A phenylalanine lies among the small aliphatic residues of a β-sheet in the target, a GNAT-family acetyltransferase from Actinoplanes. This face of the sheet, together with its edge strand, formed the site for a 92-residue minibinder. All structures and outcomes described here were computed by prediction rather than measured.

The target sequence was: MDQGGVLHIAYRGSEAVGFTVVVGAELVYLAVDPHSWGSGVGSALLAHVDAEARVAGFSELELWVIAGNERAIAVYERAGWTRTSNVKNGERRLVRQLTDD

The starting binder sequence was: MKITFEDIKGKKYAVEVEKSDGFYRFTPIKSEDKEDDAKYFKEFIEFLAEAFKKLNKENRELAKKAFEQLEDEQLRKALITFLYLFGFLELN

In silico complex, binder last:
Amino acid sequence: MDQGGVLHIAYRGSEAVGFTVVVGAELVYLAVDPHSWGSGVGSALLAHVDAEARVAGFSELELWVIAGNERAIAVYERAGWTRTSNVKNGERRLVRQLTDD
Amino acid sequence: MKITFEDIKGKKYAVEVEKSDGFYRFTPIKSEDKEDDAKYFKEFIEFLAEAFKKLNKENRELAKKAFEQLEDEQLRKALITFLYLFGFLELN
Repeated sequence: MDQGGVLHIAYRGSEAVGFTVVVGAELVYLAVDPHSWGSGVGSALLAHVDAEARVAGFSELELWVIAGNERAIAVYERAGWTRTSNVKNGERRLVRQLTDD
Repeated sequence: MKITFEDIKGKKYAVEVEKSDGFYRFTPIKSEDKEDDAKYFKEFIEFLAEAFKKLNKENRELAKKAFEQLEDEQLRKALITFLYLFGFLELN
């Protein structure tokens, strides 16, 4: 697997309801249509990112989120991401371990 | 399937699109001239981001025109609403 990037667009019917952008081992963007909040789209996107990364042979993913955005951090933590103590430019690094437990 | 775009400076971007259950997957098409795949993908995302943030009206219109030319109606509509999710296109 090379270290290029991938854009995933989640759709329901004929409309996009969310997307992710992953570059290397970093989740760079995650967005969900506000009308679809609470419907499981974000969880489905994160699970899809995990599955793709495992197939690609990555053992870990990372992301950076605004350090004070506790709502977003809670979403990632419920999806199995772990906050780290690493804060840079107002953003906190979260990691997702993909190795078998 | 392969999709190509061209920005206002004449630079062409090529991506491969795969459809699966509930997702469209976009990856850069590798070139024999040995350019880094991550660099190509970053440039594609930057082209879309300029269009998304309305920082380059011409690139926004080129992206919209390229998407409108796709024969797959479901894909076309998904890409237009994807641009809307960035708050960038006025949907017609």

In the starting model, the binder's third strand paired with the target's edge strand through backbone hydrogen bonds to Leu7 and Ile9. The binder's first helix lay over target Gly4 to Leu7, Val21 and Val23, and its third helix covered the phenylalanine, target Phe19. Each variant was made from, and compared with, the best design so far, termed the parent sequence.

The first variant combined lysine 19 to glutamine with phenylalanine 82 to leucine, and its predicted binding was impaired. Binder Lys19 had only grazed target Tyr11, whereas Phe82 had rested against target Leu7, Ile9 and Phe19. Leucine may have underfilled this hydrophobic patch, but the variant could not be placed reliably and the replacements were not separated.

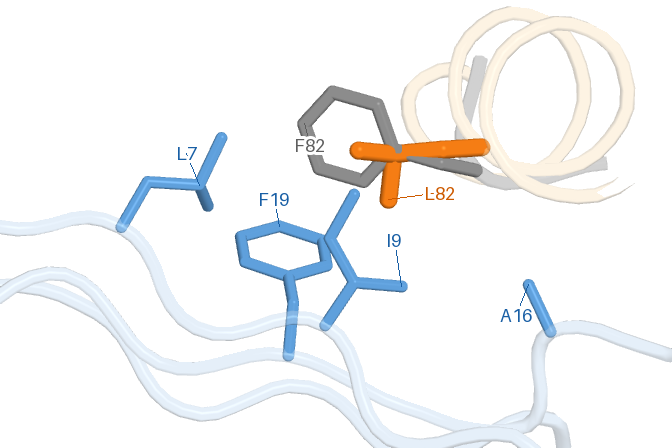
Phenylalanine 82 to leucine beside target Leu7, Ile9 and Phe19, with the old side chain gray, the new one orange and target residues blue. Dashes in these pictures mark polar contacts in a single prediction; only those that persist from model to model count as bonds in the text.

With arginine 25 to glutamate and phenylalanine 82 to tryptophan, predicted affinity decreased relative to the parent sequence. Binder Arg25 had formed a salt bridge with target Glu52, which a glutamate would be expected to repel. Tryptophan also added bulk over the sheet, and the uncertain model left either explanation open.

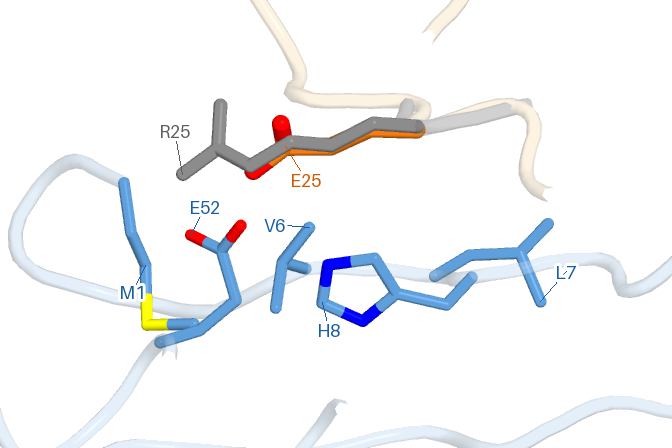
Arginine 25 to glutamate near target Val6, His8 and Glu52.

Relative to the parent sequence, phenylalanine 26 to leucine with leucine 91 to arginine greatly strengthened the predicted association. Binder Leu26 retained the backbone bond and side-chain contact with target Leu7 but no longer reached Ile9. Arg91 formed a salt bridge with the target's Glu91, where leucine had made no stable contact. Binder Ala78 also gained a backbone bond to target Ser14 and Leu89 reached target Tyr29, while Gln74 left target Tyr11. Anchoring the binder's tail may have contributed, though neither replacement was tested alone. Both were carried forward.

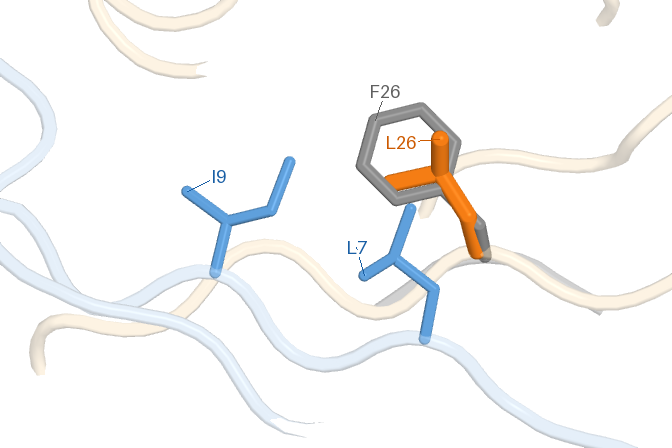
Phenylalanine 26 to leucine beside target Leu7 and Ile9.

Upon replacement of tyrosine 24 to lysine and lysine 77 to isoleucine, the modelled interaction was severely undermined. Binder Tyr24 had bonded to the backbone of target Ile9 and leaned on Tyr11, while Lys77 had touched target Ser14. No dependable arrangement emerged. Lysine can make the same backbone bond, so the missing ring may have mattered more.

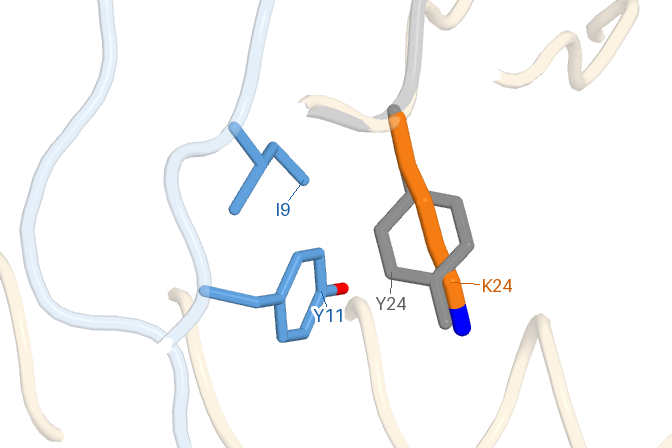
Tyrosine 24 to lysine beside target Ile9 and Tyr11.

Phenylalanine 82 to tryptophan with leucine 85 to tyrosine left the design a much weaker predicted binder. Binder Trp82 kept target Leu7 and Ile9 but lost Phe19. Leu85 had spanned target Ala16 to Phe19 and Asp33, yet Tyr85 touched only Asp33. The recently acquired contacts of binder Ala78 and Leu89 also disappeared, suggesting that the larger rings held the helix away from the sheet.

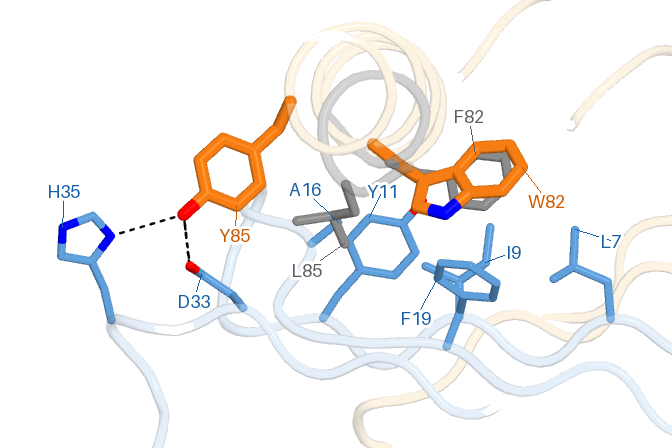
Leucine 85 to tyrosine and phenylalanine 82 to tryptophan, superposed, near target Leu7, Ile9, Phe19 and Asp33.

In terms of predicted binding, the variant with phenylalanine 41 to leucine and alanine 49 to tyrosine was essentially unchanged. Binder Leu41 held target Gly5 and Val6 but relinquished Leu7, Val21 and Val23, and Ala38 lost target Gly4. Tyr49 found no lasting partner, where alanine had brushed target Tyr29. The contacts did not explain why these losses cost so little, and the parent sequence was retained.

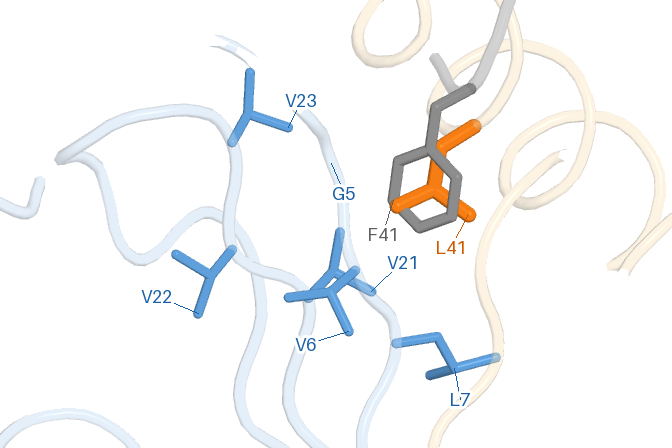
Phenylalanine 41 to leucine among target Gly5, Val6, Leu7, Val21 and Val23.

For phenylalanine 41 to tyrosine with leucine 89 to glutamate, computed affinity fell far below that of the parent sequence. The binder shifted, leaving Tyr41 against target Gly4 alone, and neighbouring residues of its first helix lost their contacts. Glu89 gave up the leucine's contacts with target Phe19 and Tyr29. Both replacements brought polar groups onto largely nonpolar surfaces, a plausible cause of the displacement.

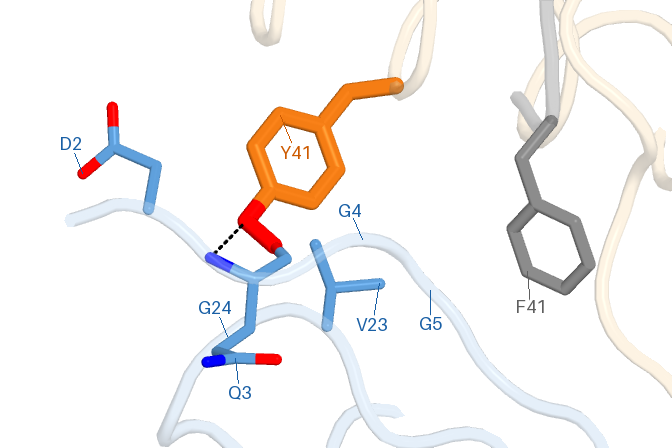
Phenylalanine 41 to tyrosine, superposed, near target Gly4, Gly5 and Val23.

Together, alanine 38 to glutamine, threonine 81 to serine and leucine 89 to alanine strengthened the predicted association. The longer binder Gln38 reached target Val23 as well as Gly4. Ser81 preserved the hydrogen bond to the backbone of target Ala16 and now lay against that residue as well as Glu15. Ala89 kept target Phe19 but vacated Tyr29, which binder Ile45 also left. Binder Lys53 and Arg91 now met that tyrosine, and Arg91 touched target Val28 too. Smaller side chains may have allowed closer seating, although individual contributions were unresolved. This variant became the parent sequence.

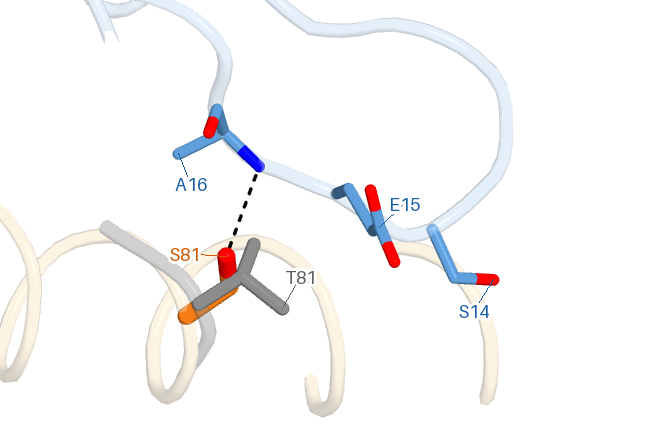
Threonine 81 to serine beside target Ser14, Glu15 and Ala16.

With phenylalanine 23 to valine and aspartate 37 to glutamate, the modelled interaction was reinforced. The binder's Val23 kept target Ala10 and His48, exchanging Ala44 and Leu45 for Ile9. Glu37 lay near the like-charged target Asp2, where aspartate had skimmed Gln3 and Gly4. Binder Arg25 lost target Val6, and Phe41 lost target Val21. These contacts offered no clear reason for the gain, although valine generally suits a β-strand. Both replacements were kept.

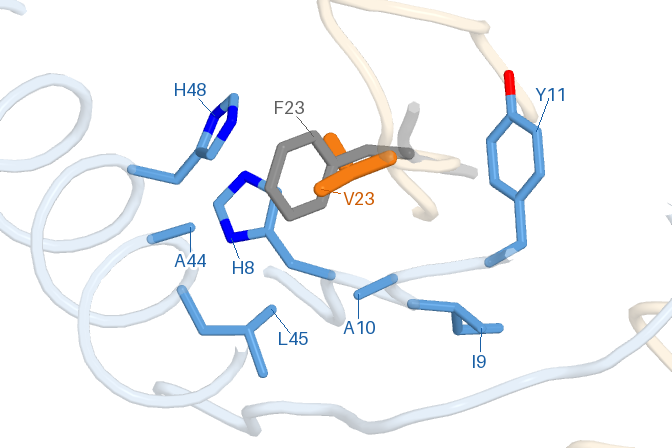
Phenylalanine 23 to valine near target Ile9, Ala10, Leu45 and His48.

Glutamate 58 to valine with glycine 87 to alanine made the design a far weaker binder by prediction. Neither binder position had been in sustained contact with the target, yet the complex could no longer be modelled with confidence. An effect on the binder's own fold was possible, but the contacts gave no explanation.

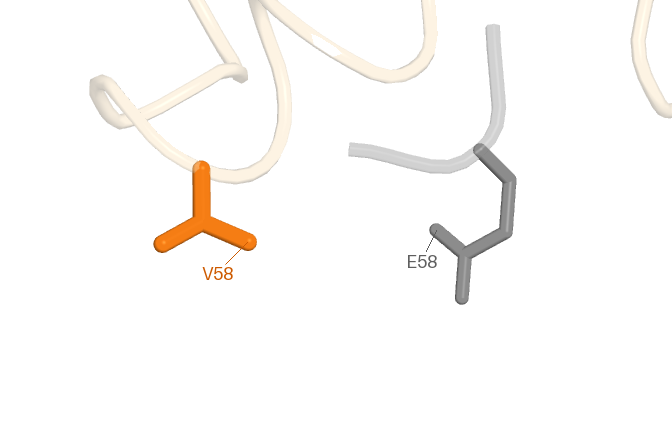
Glutamate 58 to valine, overlaid on the parent's pose, with no target residue close enough to draw.

The variant carrying phenylalanine 41 to histidine and arginine 91 to glutamate was greatly impaired in predicted binding. Binder Phe41 had covered target Gly5 to Leu7 and Val23, and Arg91 had lain along target Val28 and Tyr29. The new arrangement was uncertain. Histidine may have been too polar for its patch, and the reversed charge may have been repelled by the target's Glu91.

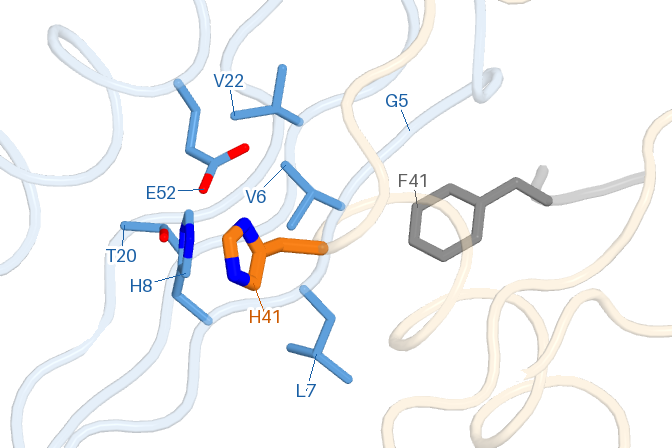
Phenylalanine 41 to histidine, overlaid on the parent's pose, near target Gly5, Val6 and Leu7.

With leucine 26 to serine and asparagine 92 to serine, predicted affinity dropped sharply. Binder Asn92 had hydrogen-bonded to the backbone of target Leu27, Val28 and Leu30 and to Tyr76, a network that the shorter serine probably could not span. Ser26 also removed hydrophobic cover from target Leu7. No well-defined complex remained to distinguish these effects.

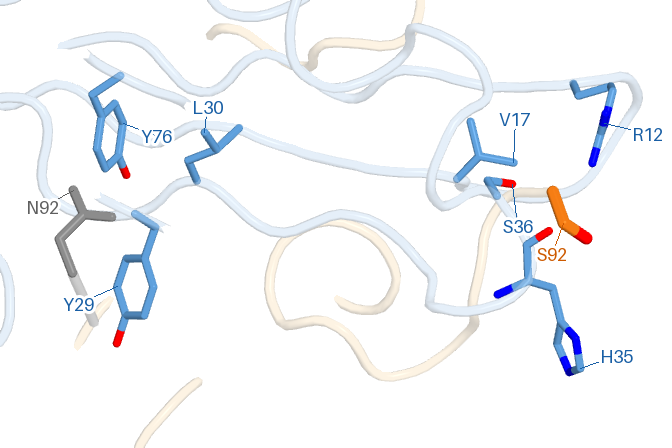
Asparagine 92 to serine, overlaid on the parent's pose, near target Tyr29, Leu30 and Tyr76.

Relative to the parent sequence, lysine 77 to serine with phenylalanine 82 to asparagine greatly weakened the predicted association. The binder's placement became unreliable. Its Lys77 had touched target Ser14, but the likelier cost was a small polar amide facing target Leu7, Ile9 and Phe19 in place of a ring.

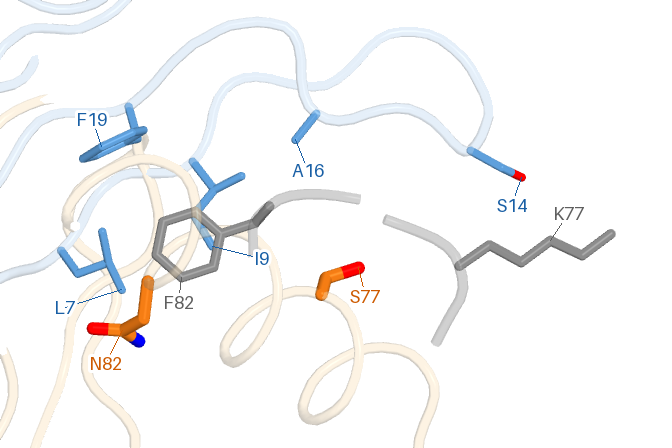
Phenylalanine 82 to asparagine and lysine 77 to serine, overlaid on the parent's pose, near target Leu7, Ile9, Ser14 and Phe19.

Following valine 23 to isoleucine and lysine 53 to phenylalanine, the computed interaction was badly undermined. Binder Ile23 traded target Ile9 for His8 while keeping Ala10 and His48, and Phe53 failed to maintain the lysine's contact with target Tyr29. Binder Arg25 regained target Val6, but Ser81 no longer nestled against target Glu15 and Ala16, and Arg91 lost target Val28. The loosening thus appeared to spread beyond the replaced positions.

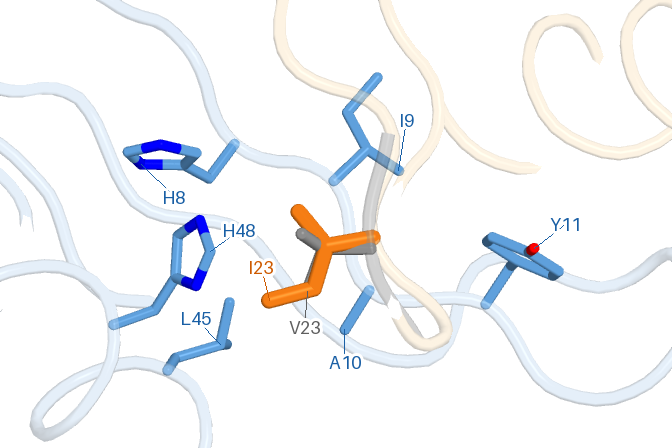
Valine 23 to isoleucine near target His8, Ile9, Ala10 and His48.

Aspartate 21 to asparagine, phenylalanine 41 to asparagine and phenylalanine 82 to glutamate left a much weaker predicted binder. Binder Asp21 had been marginal, just reaching target His48. The two phenylalanines had flanked target Leu7, and burying an amide and a carboxylate there would be costly, which may explain why no convincing complex was obtained.

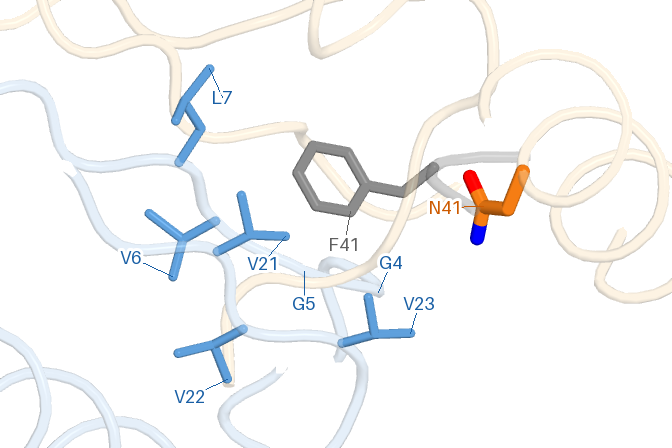
Phenylalanine 41 to asparagine, overlaid on the parent's pose, near target Val6, Leu7 and Val23.

For alanine 89 to valine with glutamate 90 to lysine, predicted binding was severely impaired. Binder Ala89 had touched target Phe19, while Glu90 had scarcely met target Tyr29. Size alone was an unlikely cause, since leucine had earlier fitted at position 89. Branching or charge reversal might have disturbed the tail, but the model was too uncertain to tell.

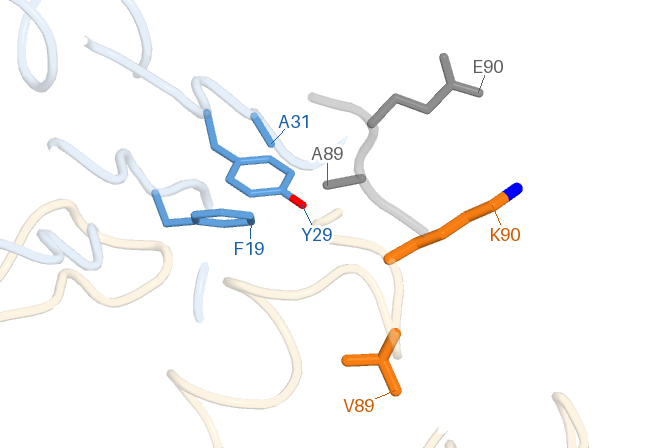
Alanine 89 to valine and glutamate 90 to lysine, overlaid on the parent's pose, near target Phe19 and Tyr29.

With glutamate 37 to leucine, phenylalanine 41 to alanine and phenylalanine 86 to leucine, expected affinity decreased greatly. The binder shed a charge near target Asp2, but also the ring over target Gly5 to Leu7 and the ring against target Phe19 and Tyr29. Its position was left undetermined, and lost hydrophobic area presumably outweighed any electrostatic relief.

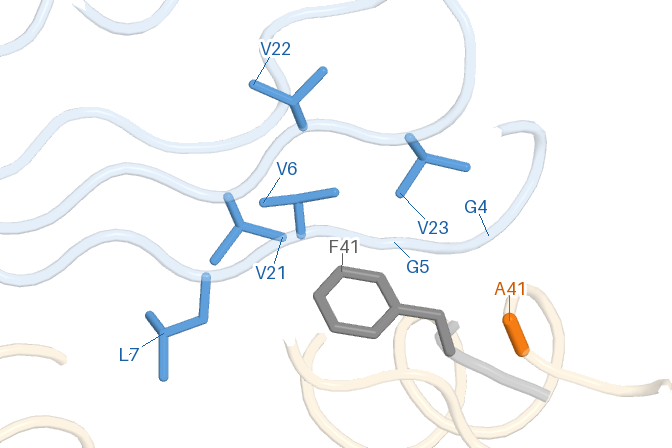
Phenylalanine 41 to alanine near target Gly5, Val6, Leu7 and Val23.

Phenylalanine 41 to glycine, phenylalanine 82 to valine and asparagine 92 to isoleucine together greatly weakened the modelled association. The binder lost both rings around target Leu7, along with the terminal amide suited to bonding with the target backbone near Val28. No credible arrangement was found, and the loss could not be assigned to any one replacement.

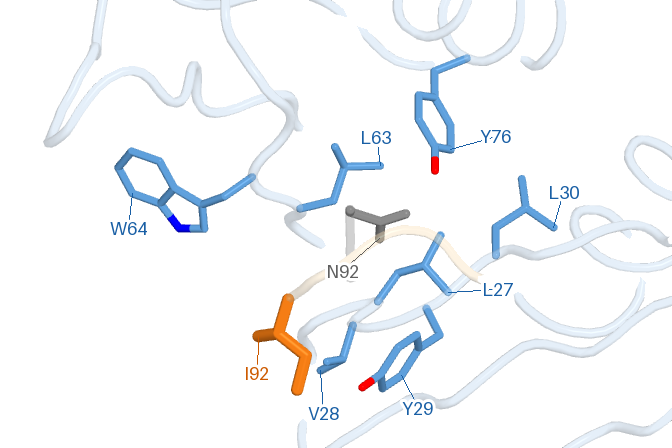
Asparagine 92 to isoleucine, overlaid on the parent's pose, near target Leu27, Val28, Leu30 and Tyr76.

With isoleucine 45 to tyrosine and arginine 91 to leucine, the predicted interaction was strongly undermined. Binder Tyr45 extended from target Val21 to Gly5, Val6 and Leu7 and bonded to the Val6 backbone. Leu91 moved from target Val28 and Tyr29 to Leu30 and Tyr76, bonding to the Leu30 backbone. However, the binder shifted, separating its Thr27 and Phe41 from target Val6 and its Gln38 from target Gly4. The new contacts seemed to have displaced more valuable ones.

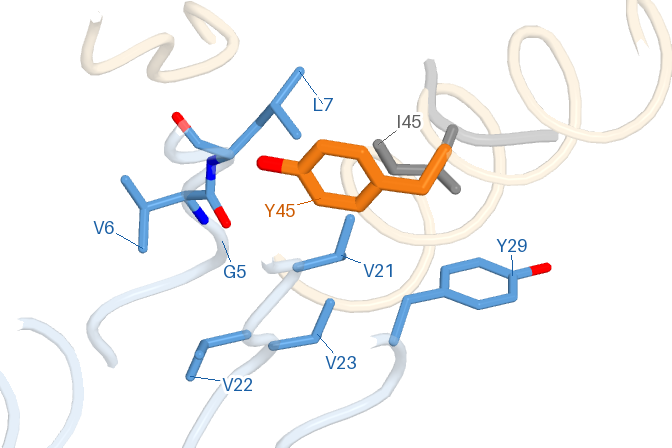
Isoleucine 45 to tyrosine near target Gly5, Val6, Leu7 and Val21.

The best design overall was the variant that introduced phenylalanine 23 to valine and aspartate 37 to glutamate, having inherited Leu26, Gln38, Ser81, Ala89 and Arg91. Its interface was modelled with confidence, and its predicted binding far exceeded that of the starting design.

Its sequence was: MKITFEDIKGKKYAVEVEKSDGVYRLTPIKSEDKEDEQKYFKEFIEFLAEAFKKLNKENRELAKKAFEQLEDEQLRKALISFLYLFGFAERN

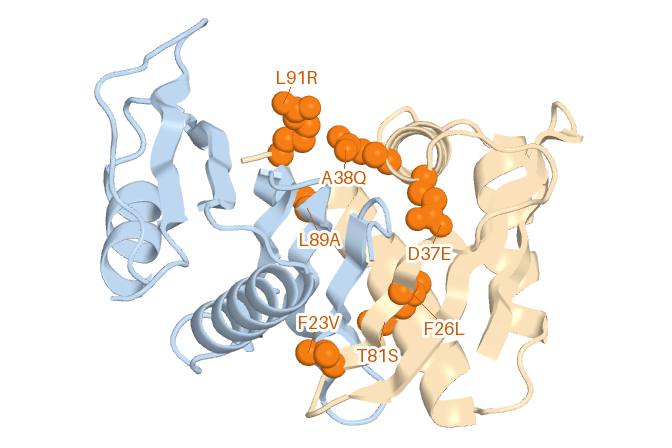
The final complex, with the target pale blue, the binder pale orange and side chains differing from the start as orange spheres.

Because replacements were always combined, preferences at single positions remained inferences. The predictions favored a binder strand paired with target Leu7 and Ile9, carrying valine at 23, an aromatic Tyr24 against target Tyr11, a positive Arg25 opposite target Glu52 and a hydrophobic Leu26. Over the sheet they favored nonpolar side chains of matched size: binder Phe82, Leu85 and Phe86 around target Phe19, Ile45 on target Val21, and Phe41 beside target Leu7, where leucine was tolerated in one pairing. Small binder residues at 81 and 89, Gln38 near the target's Val23, Lys53 and Arg91 at target Tyr29, and the hydrogen-bonding amide of Asn92 completed the preferred interface. The predictions argued against polar or very small residues at binder positions 41 and 82, larger rings at 45, 82 and 85, and acidic residues at 25, 89 and 91.